The target is the transcription elongation factor GreA from Candidatus Falkowbacteria. Its site is a surface of strands, loops and short helical stretches, which a 65-residue minibinder meets mainly with its first helix and the loop before it. All structures and outcomes here are computed predictions, not measurements.

Target sequence: MSDHIILTEEGKVKLEKELEQIKKVRLPAVIEKIEQAKEMGDLSENAEYHDAKDEQGLMMARASEIEGCLKIAIISEPNTSTDEVGMGSCFIAEDATGNRKEYTVVGFNEADPAVGRISNESPIGQAFMNKKPGETVEFEAPRGTIVFKIIEIK

Starting binder: MELIKLGNVDLPVDLQVHLALFFFFSKRQRKIMGPSYKEEKIVEVEGKKYLMIFEKGELYFKELN

The predicted pose of the binder on its target:
């Protein structure tokens, strides 16, 4: 098990920009909303005040997450030409029922399972790393072991 | 309606991948935020919507209408 996460340079830059936007733009804006709600009187029944406080909490939590990720990040260059899956590889995998899905291995901040972008840090991403076409891949999921076969690497 | 913890083998593989990723990152977030961390997310798989819930270190989900 690794004590670090792997990012592309682009992924690191995106995280740094998001963190800066939270700290310099979004948090100040929500703090202003809180101050404006205070000026309207009784805060105990002020839904706008409570909504703003919740928003502040979520932003602070996201900022903490990003800071934690950046502290343990190692930059990896995308693998664009190989006989095996690496960072940035796009490949086709077939599940046990015969259904095929296109996956792309991405960094922590770039995951979007709906379009097949899977994090290299997740169990599914780690299971595919360094595997070749024709190989069978297994990973542990909440419901048990999921099995795929790599059909091709694009 | 009571949320159903994972255990049903009839789920689409795509949904299972969504659940696995959600659970993995939610557990990481819980280590940062503390044991009371809770997260919810709605996903759409094969035209059906599902609510995924992470609470008290456990994963739950239900199909939405």
């Amino acid at each position: 098990m690794s004590d670090h996460i792997i990012l592309t340079e682009e992924g690191k830059v995106k995280l740094e920009k998001e963190l800066e936007q939270i700290k310099k733009v979004r948090l100040p804006a929500v703090i202003e909303k809180i101050e404006q709600a205070k000026e309207m009187g009784d805060l105990s029944e002020n839904a706008e005040y409570h909504d703003a406080k919740d928003e502040q909490g979520l932003m602070m939590a996201r900022a903490s997450e990003i800071e934690g990720c950046l502290k343990i990040a190692i930059i990896s260059e995308p693998n664009t030409s190989t006989d095996e899956v690496g960072m940035g590889s796009c490949f086709i995998a077939e599940d046990a029922t015969g259904n095929r899905k296109e996956y792309t291995v991405v960094g922590f901040n770039e995951a979007d399972p709906a379009v097949g972008r899977i994090s290299n840090e997740s169990p599914i991403g780690q299971a595919f790393m360094n595997k070749k076409p024709g190989e069978t891949v297994e990973f542990e999921a909440p419901r048990g072991t999921i099995v795929f076969k790599i059909i091709e690497i694009k | 309606m009571e949320l159903i913890k994972l255990g049903n083998v009839d789920l689409p593989v795509d949904l299972q991948v969504h659940l696995a990723l959600f659970f993995f990152f939610s557990k990481r977030q819980r280590k940062i935020m503390g044991p009371s961390y809770k997260e919810e997310k709605i996903v759409e798989v094969e035209g059906k919507k599902y609510l995924m819930i992470f609470e008290k270190g456990e994963l739950y989900f239900k199909e939405l209408n």

Mutations are always in the binder, and each variant is built on and compared with the best design so far.

## Variant 1

Binder H18, in the first helix, rests against target P113 and A114. What does H18F do?

Prediction: The modelled interface deteriorates, and the starting design is kept. The variant has no reliable placement on the target. Phenylalanine is larger and lacks histidine's polar nitrogens, either of which may matter here.

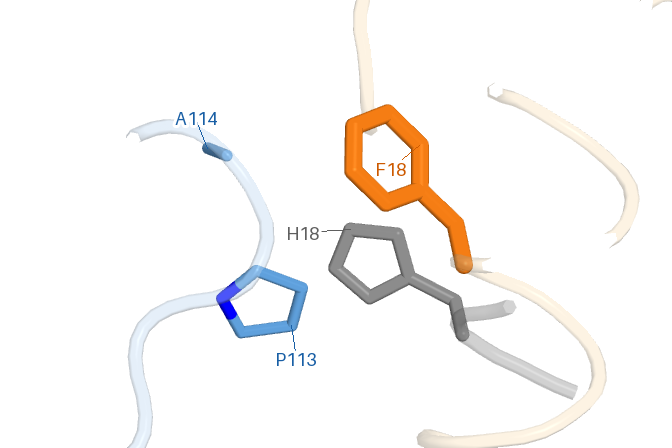
H18F beside target P113 and A114, with the old side chain gray, the new one orange and target residues blue. Here and below, any dashes link polar atoms that lie close in one sampled model; only those that persist from model to model count as bonds in the text.

## Variant 2

Helix residue L21 packs against target P113 and I124. How does L21I fare?

Prediction: Predicted binding is improved, and L21I is carried forward. Isoleucine keeps both partners, while binder F25 gains target E121 and S122. Branching closer to the backbone may seat the helix better without giving up hydrophobic contact.

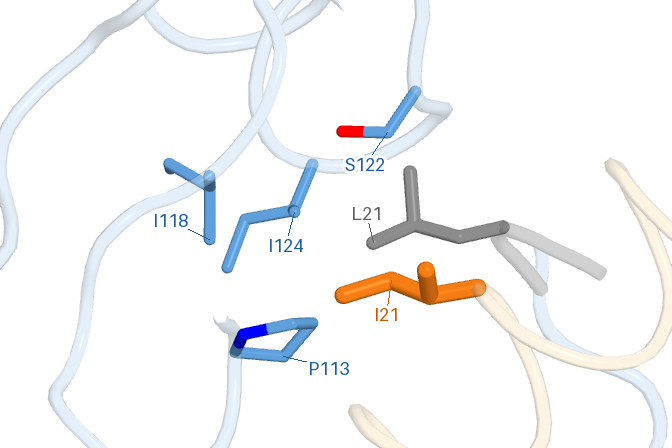
L21I among target P113, I118, S122 and I124.

## Variant 3

Loop residue K5 makes no lasting contact with the target. What follows from K5V?

Prediction: The mutation is predicted to be harmless, but is not adopted. Valine makes no lasting contact either, which probably explains why losing the charge matters little.

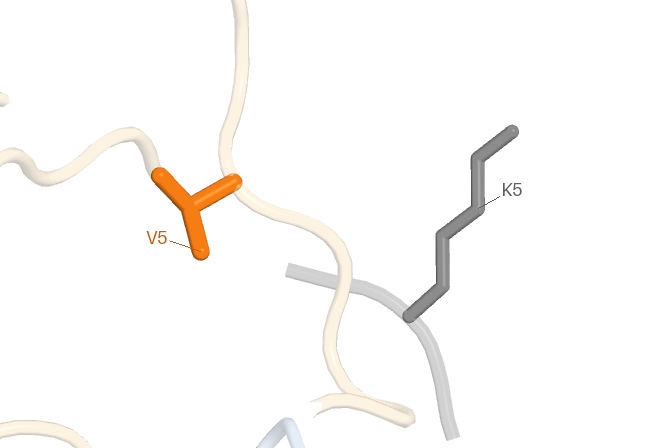
K5V, with the old binder laid onto the new pose and no target residue close enough to draw.

## Variant 4

Loop residue I4 has no regular partner, while A20 in the helix sits against target A141. What happens with I4M and A20L?

Prediction: The modelled interface deteriorates sharply, and both are discarded. No dependable complex emerges. Leucine may be too bulky for the space alanine occupies, though I4M could contribute.

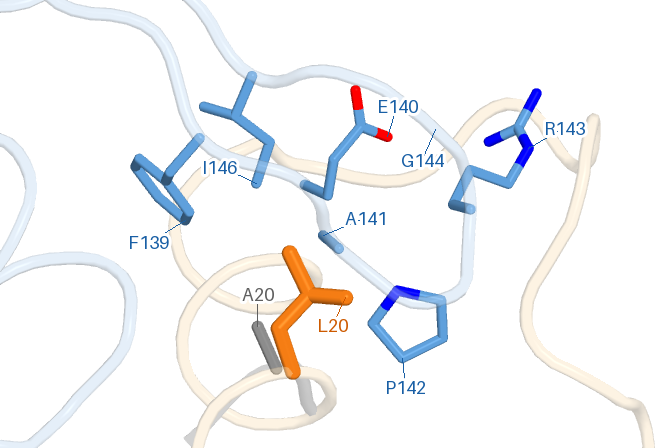
A20L laid onto the earlier pose, near target F139, A141 and I146.

## Variant 5

G7 in the loop grazes target R143, and L19 in the helix grazes target P142. What do G7S and L19F do together?

Prediction: The modelled interface improves, and both are retained. S7 still only brushes R143, but F19 packs against P142. Binder I4 gains target R143 and binder A20 gains target F139, while binder F24 loses target S122. Aromatic rings sit well against proline, a plausible explanation, although neither mutation is tested alone.

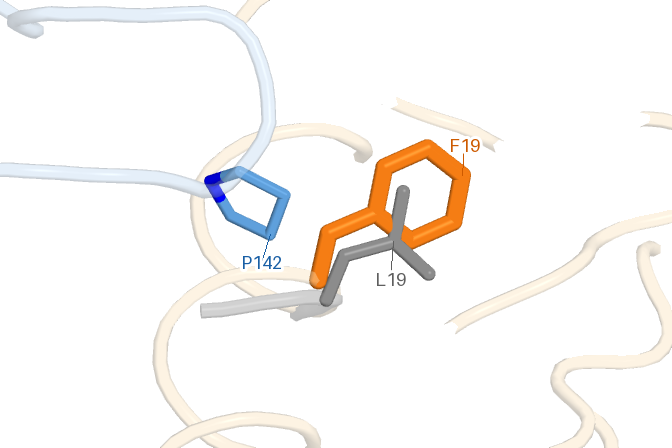
L19F beside target P142.

## Variant 6

Helix residue D14 forms a salt bridge with target K101. What is the effect of D14F?

Prediction: Predicted binding is greatly reduced, so D14 stays. The binder's position becomes uncertain. The mutation both removes a charge pair and adds a large, rigid ring, and this variant alone cannot separate those effects.

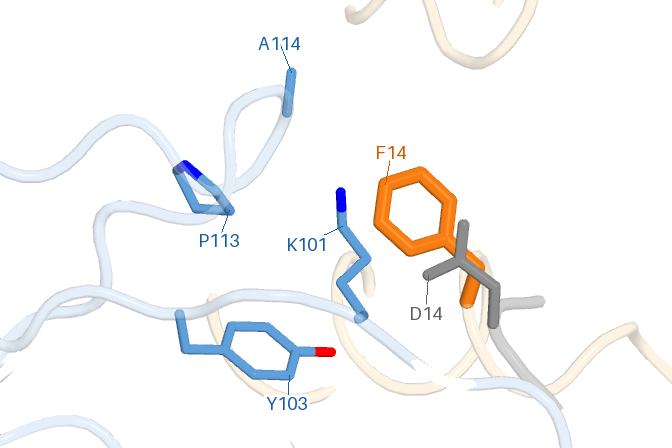
D14F near target K101, Y103, P113 and A114.

## Variant 7

V13, early in the helix, touches target D95 and F148. How does V13I compare?

Prediction: Predicted binding is essentially unchanged, and V13 is kept. Isoleucine holds D95 but loses F148, while binder F24 regains target S122. The extra carbon seems to shuffle contacts without net benefit.

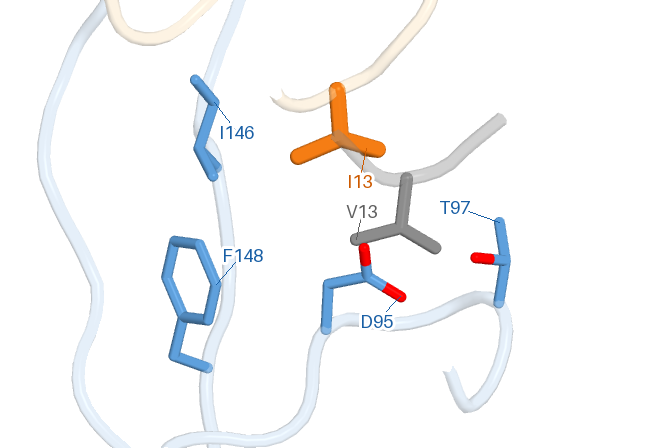
V13I among target D95, T97, I146 and F148.

## Variant 8

Loop residue L11 contacts target R143. Along the helix, V17 meets target I124 and F148, I21 meets target P113 and I124, and F25 meets target E121 and S122. What comes of L11E, V17R, I21L and F25L?

Prediction: The set is predicted to be very harmful and is dropped. No trustworthy pose is found. Placing a long, charged arginine against hydrophobic residues is a likely cause, but the set also undoes the helpful L21I and alters two other contacting residues.

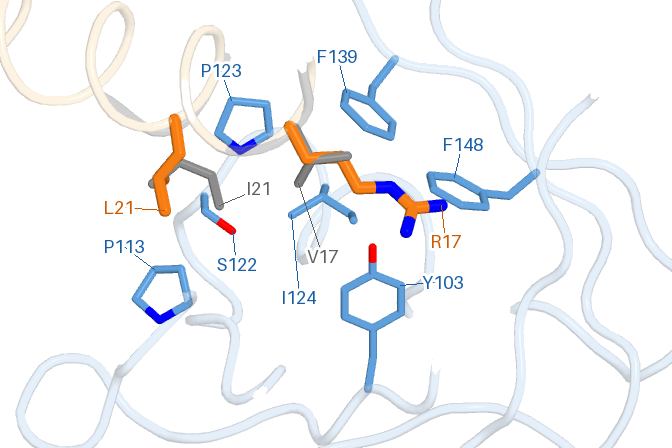
I21L and V17R laid onto the earlier pose, near target P113, I124 and F148.

## Variant 9

Binder D14 pairs with target K101. What does D14S do?

Prediction: The modelled interface holds level, and D14 remains. Serine makes no persistent contact, so the salt bridge appears dispensable. D14F therefore probably suffers from its ring rather than the missing charge.

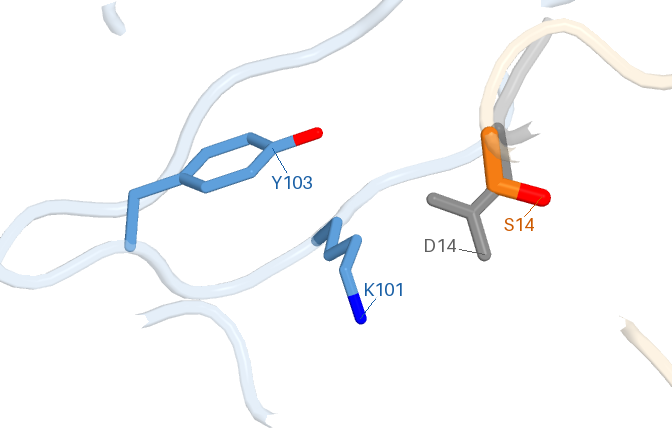
D14S near target K101 and Y103.

## Variant 10

Loop residue I4 now lies against target P142 and R143, and helix residue A20 against target F139 and A141. How do I4E and A20D fare?

Prediction: Predicted binding is strongly reduced, and neither is kept. E4 loses contact with the target. D20 shifts to target P123 and P142 and hydrogen-bonds to the backbone of I124. Binder L6 and Q16 gain contacts, but F19 and F25 lose theirs. Burying a carboxylate and removing a hydrophobic loop contact may together cost more than the new bond repays.

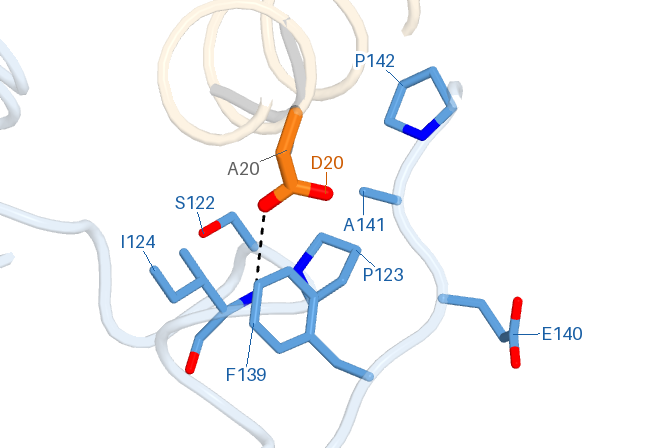
A20D near target P123, I124 and P142, with the old binder laid onto the new pose.

## Variant 11

Loop residue V9 makes a backbone hydrogen bond to target R143. In the helix, Q16 skims target A141, R143 and I146, A20 contacts target F139 and A141, and F24 contacts target P123. What results from V9E, Q16D, A20S and F24W?

Prediction: The combination is predicted to be helpful and becomes the best design so far. E9 only brushes R143, but D16 forms a salt bridge with it and packs on I146. S20 keeps A141 and hydrogen-bonds to the backbone of target E140. W24 spreads across target F108, E121, S122 and P123, while binder F25 loses E121 and S122. The charge pair, the small hydrogen-bond donor and the broader ring could all contribute.

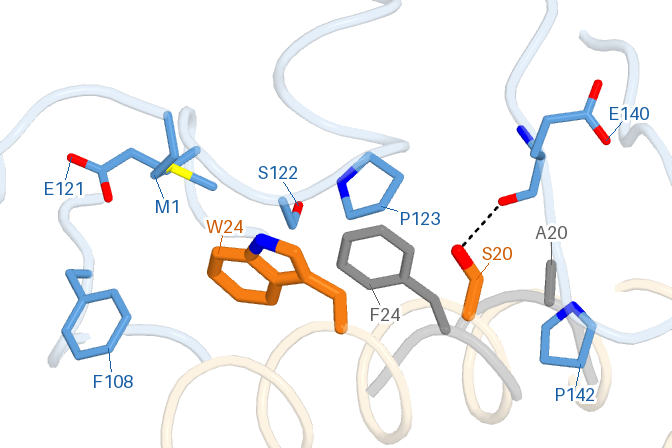
A20S and F24W with target F108, E121, P123 and E140.

## Variant 12

In the helix, D14 bridges to target K101, and I21 leans on target P113 and I124. What about D14L with I21E?

Prediction: Predicted binding is about the same, and the pair is not adopted. L14 packs against K101 and P113. E21 keeps isoleucine's partners and hydrogen-bonds to target S122 and the backbone of S119. Those bonds may offset the cost of burying its charge. Elsewhere, binder S20 loses its hydrogen bond, and binder R28 switches its salt bridge from target E121 to E65.

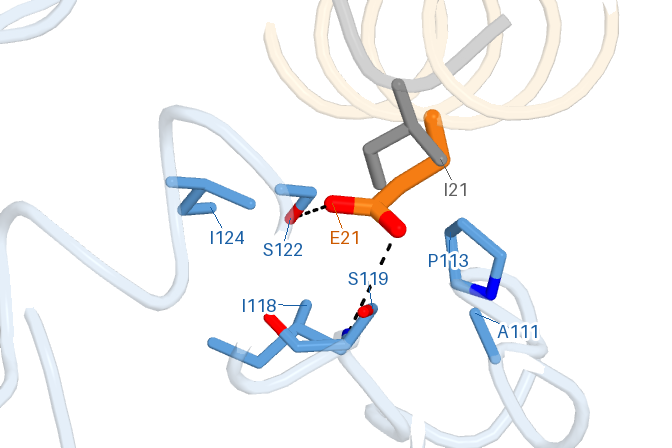
I21E among target P113, S119, S122 and I124.

## Variant 13

Helix residue H18 touches target P113 and A114, while W24 covers target F108, E121, S122 and P123. What do H18Y and W24L do?

Prediction: The modelled interface deteriorates badly, and both are rejected. The binder cannot be placed with confidence. Leucine probably covers too little of tryptophan's patch, and tyrosine, like phenylalanine earlier, may be too large at position 18.

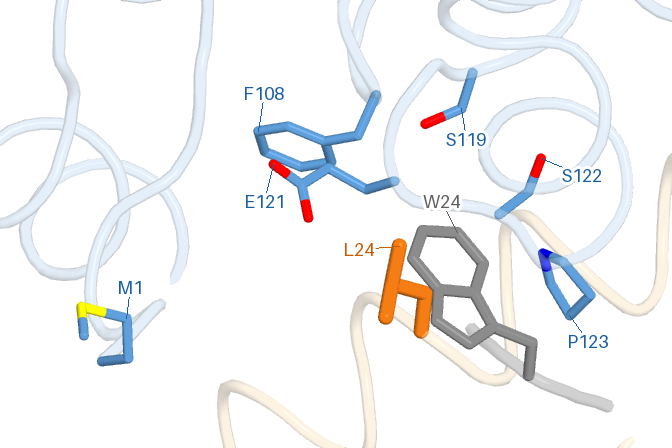
W24L near target F108, E121, S122 and P123.

## Variant 14

Loop residue L6 has no consistent partner, and helix residue F23 rests on target P142. What is the effect of L6K and F23Q?

Prediction: The pair is predicted to be harmless, but the best design so far stands. Q23 still packs on P142, and binder K6 and N8 touch target R143. Glutamine's side chain seems able to stand in for the ring, at least alongside L6K.

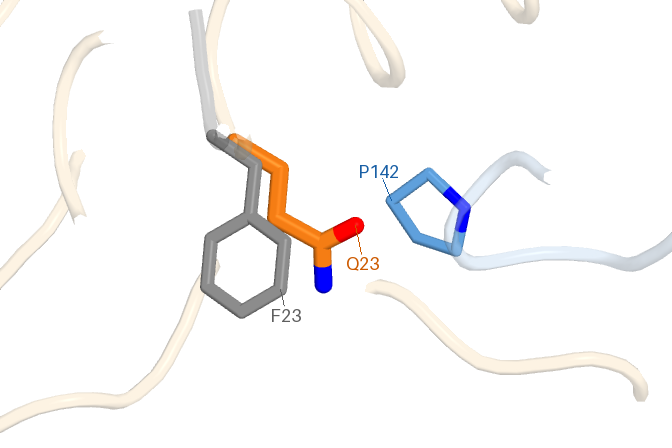
F23Q beside target P142.

## Variant 15

Late in the helix, R28 packs on target F108 and forms a salt bridge with target E121, while M33 has no steady contact. How do R28Y and M33L fare?

Prediction: Predicted binding is much reduced, so both are left behind. No convincing pose remains. Tyrosine lacks the charge and flexibility that let arginine reach nearby glutamates, a plausible cause, though M33L cannot be excluded.

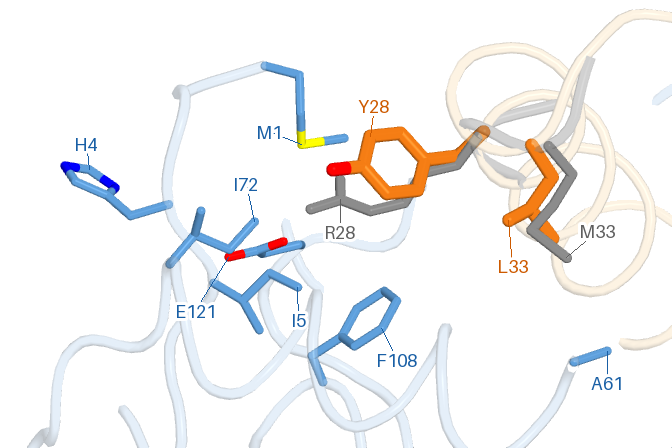
R28Y and M33L laid onto the earlier pose, with target residues including F108 and E121.

## Variant 16

Helix residues V17 and F23 contact target F148 and P142, respectively. What happens with V17A and F23D?

Prediction: The mutations are predicted to be severely harmful and are discarded. The complex is not reliably modelled. Alanine may leave a hydrophobic gap, and the short, charged aspartate may cover proline poorly.

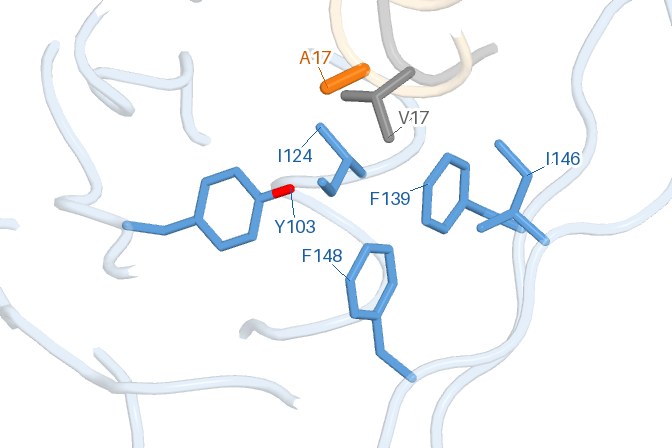
V17A laid onto the earlier pose, near target I124, F139 and F148.

## Variant 17

In the helix, S20 touches target A141 and bonds to the backbone of target E140, while F23 meets target P142. What follows from S20T and F23K?

Prediction: The modelled interface deteriorates steeply, and neither is carried forward. The binder's placement is unresolved. Threonine's extra methyl may crowd a tight spot, or lysine may be unwelcome near target R143.

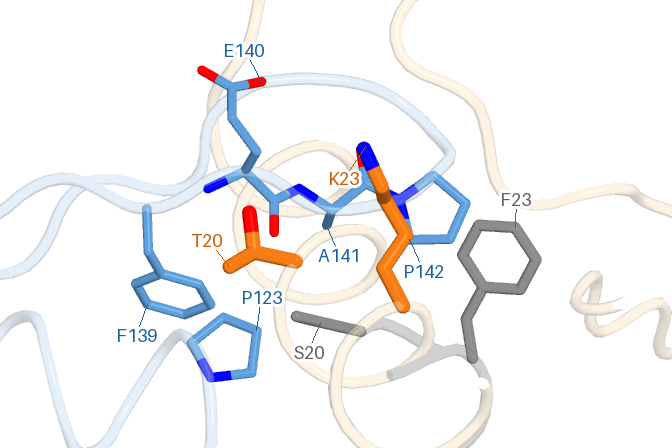
S20T and F23K laid onto the earlier pose, near target E140, A141 and P142.

## Variant 18

In the loop, I4 packs against target R143, and L6 has no lasting contact. What do I4V and L6K do?

Prediction: Predicted binding is improved, and both are kept. V4 touches target P142 as well as R143, while K6 has no steady partner. Binder D16 and F19 lose packing against R143, and binder L59 leaves P142. The smaller valine may fit more snugly, but the contacts do not clearly explain the gain.

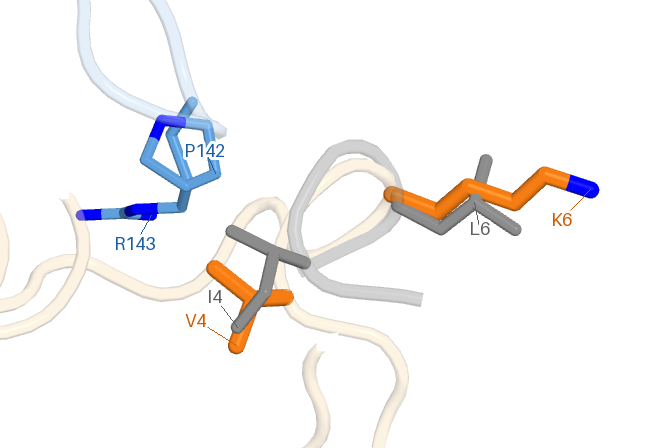
I4V and L6K with target P142 and R143.

## The overall best design

Variant 18 is the best overall, with a confidently modelled interface and predicted binding far better than the start. It carries I4V, L6K, G7S, V9E, Q16D, L19F, A20S, L21I and F24W.

Final binder: MELVKKSNEDLPVDLDVHFSIFFWFSKRQRKIMGPSYKEEKIVEVEGKKYLMIFEKGELYFKELN

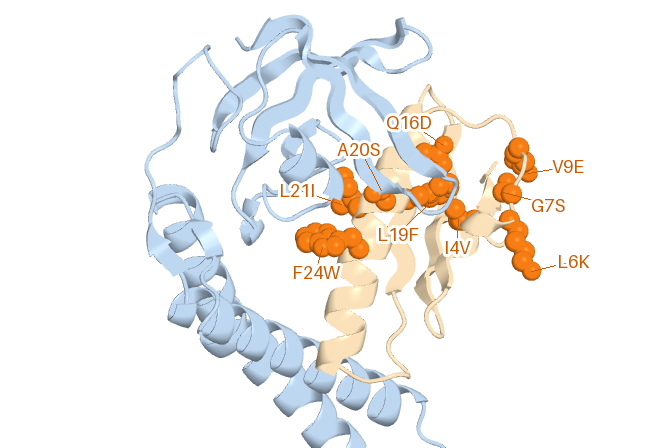
The whole final complex, with the target pale blue, the binder pale orange and side chains that differ from the start as orange spheres.

## What this target wants

The predictions favor a largely hydrophobic helix face: valine at binder position 17 against target F148, isoleucine at 21 against target P113 and I124, and a broad aromatic at 24 across target F108 and E121 to P123. Binder F25 and R28 also lean on F108. Position 20 seems to need a small side chain, with serine able to bond to the backbone of target E140.

Target P142 and R143 form a second anchor. Binder V4, F19 and F23 cover the proline. The arginine takes a salt bridge from binder D16, packing from V4 and L11, and backbone hydrogen bonds from S7 and E9. Positions 5, 13 and 23 show some latitude, as does 14, whose salt bridge appears optional.

The clearest things to avoid are phenylalanine at 14 or 18, each predicted to be harmful alone. Variants with several mutations suggest, less firmly, avoiding anything larger than serine at 20, arginine or alanine at 17, charge at 23, leucine at 24 and tyrosine at 28.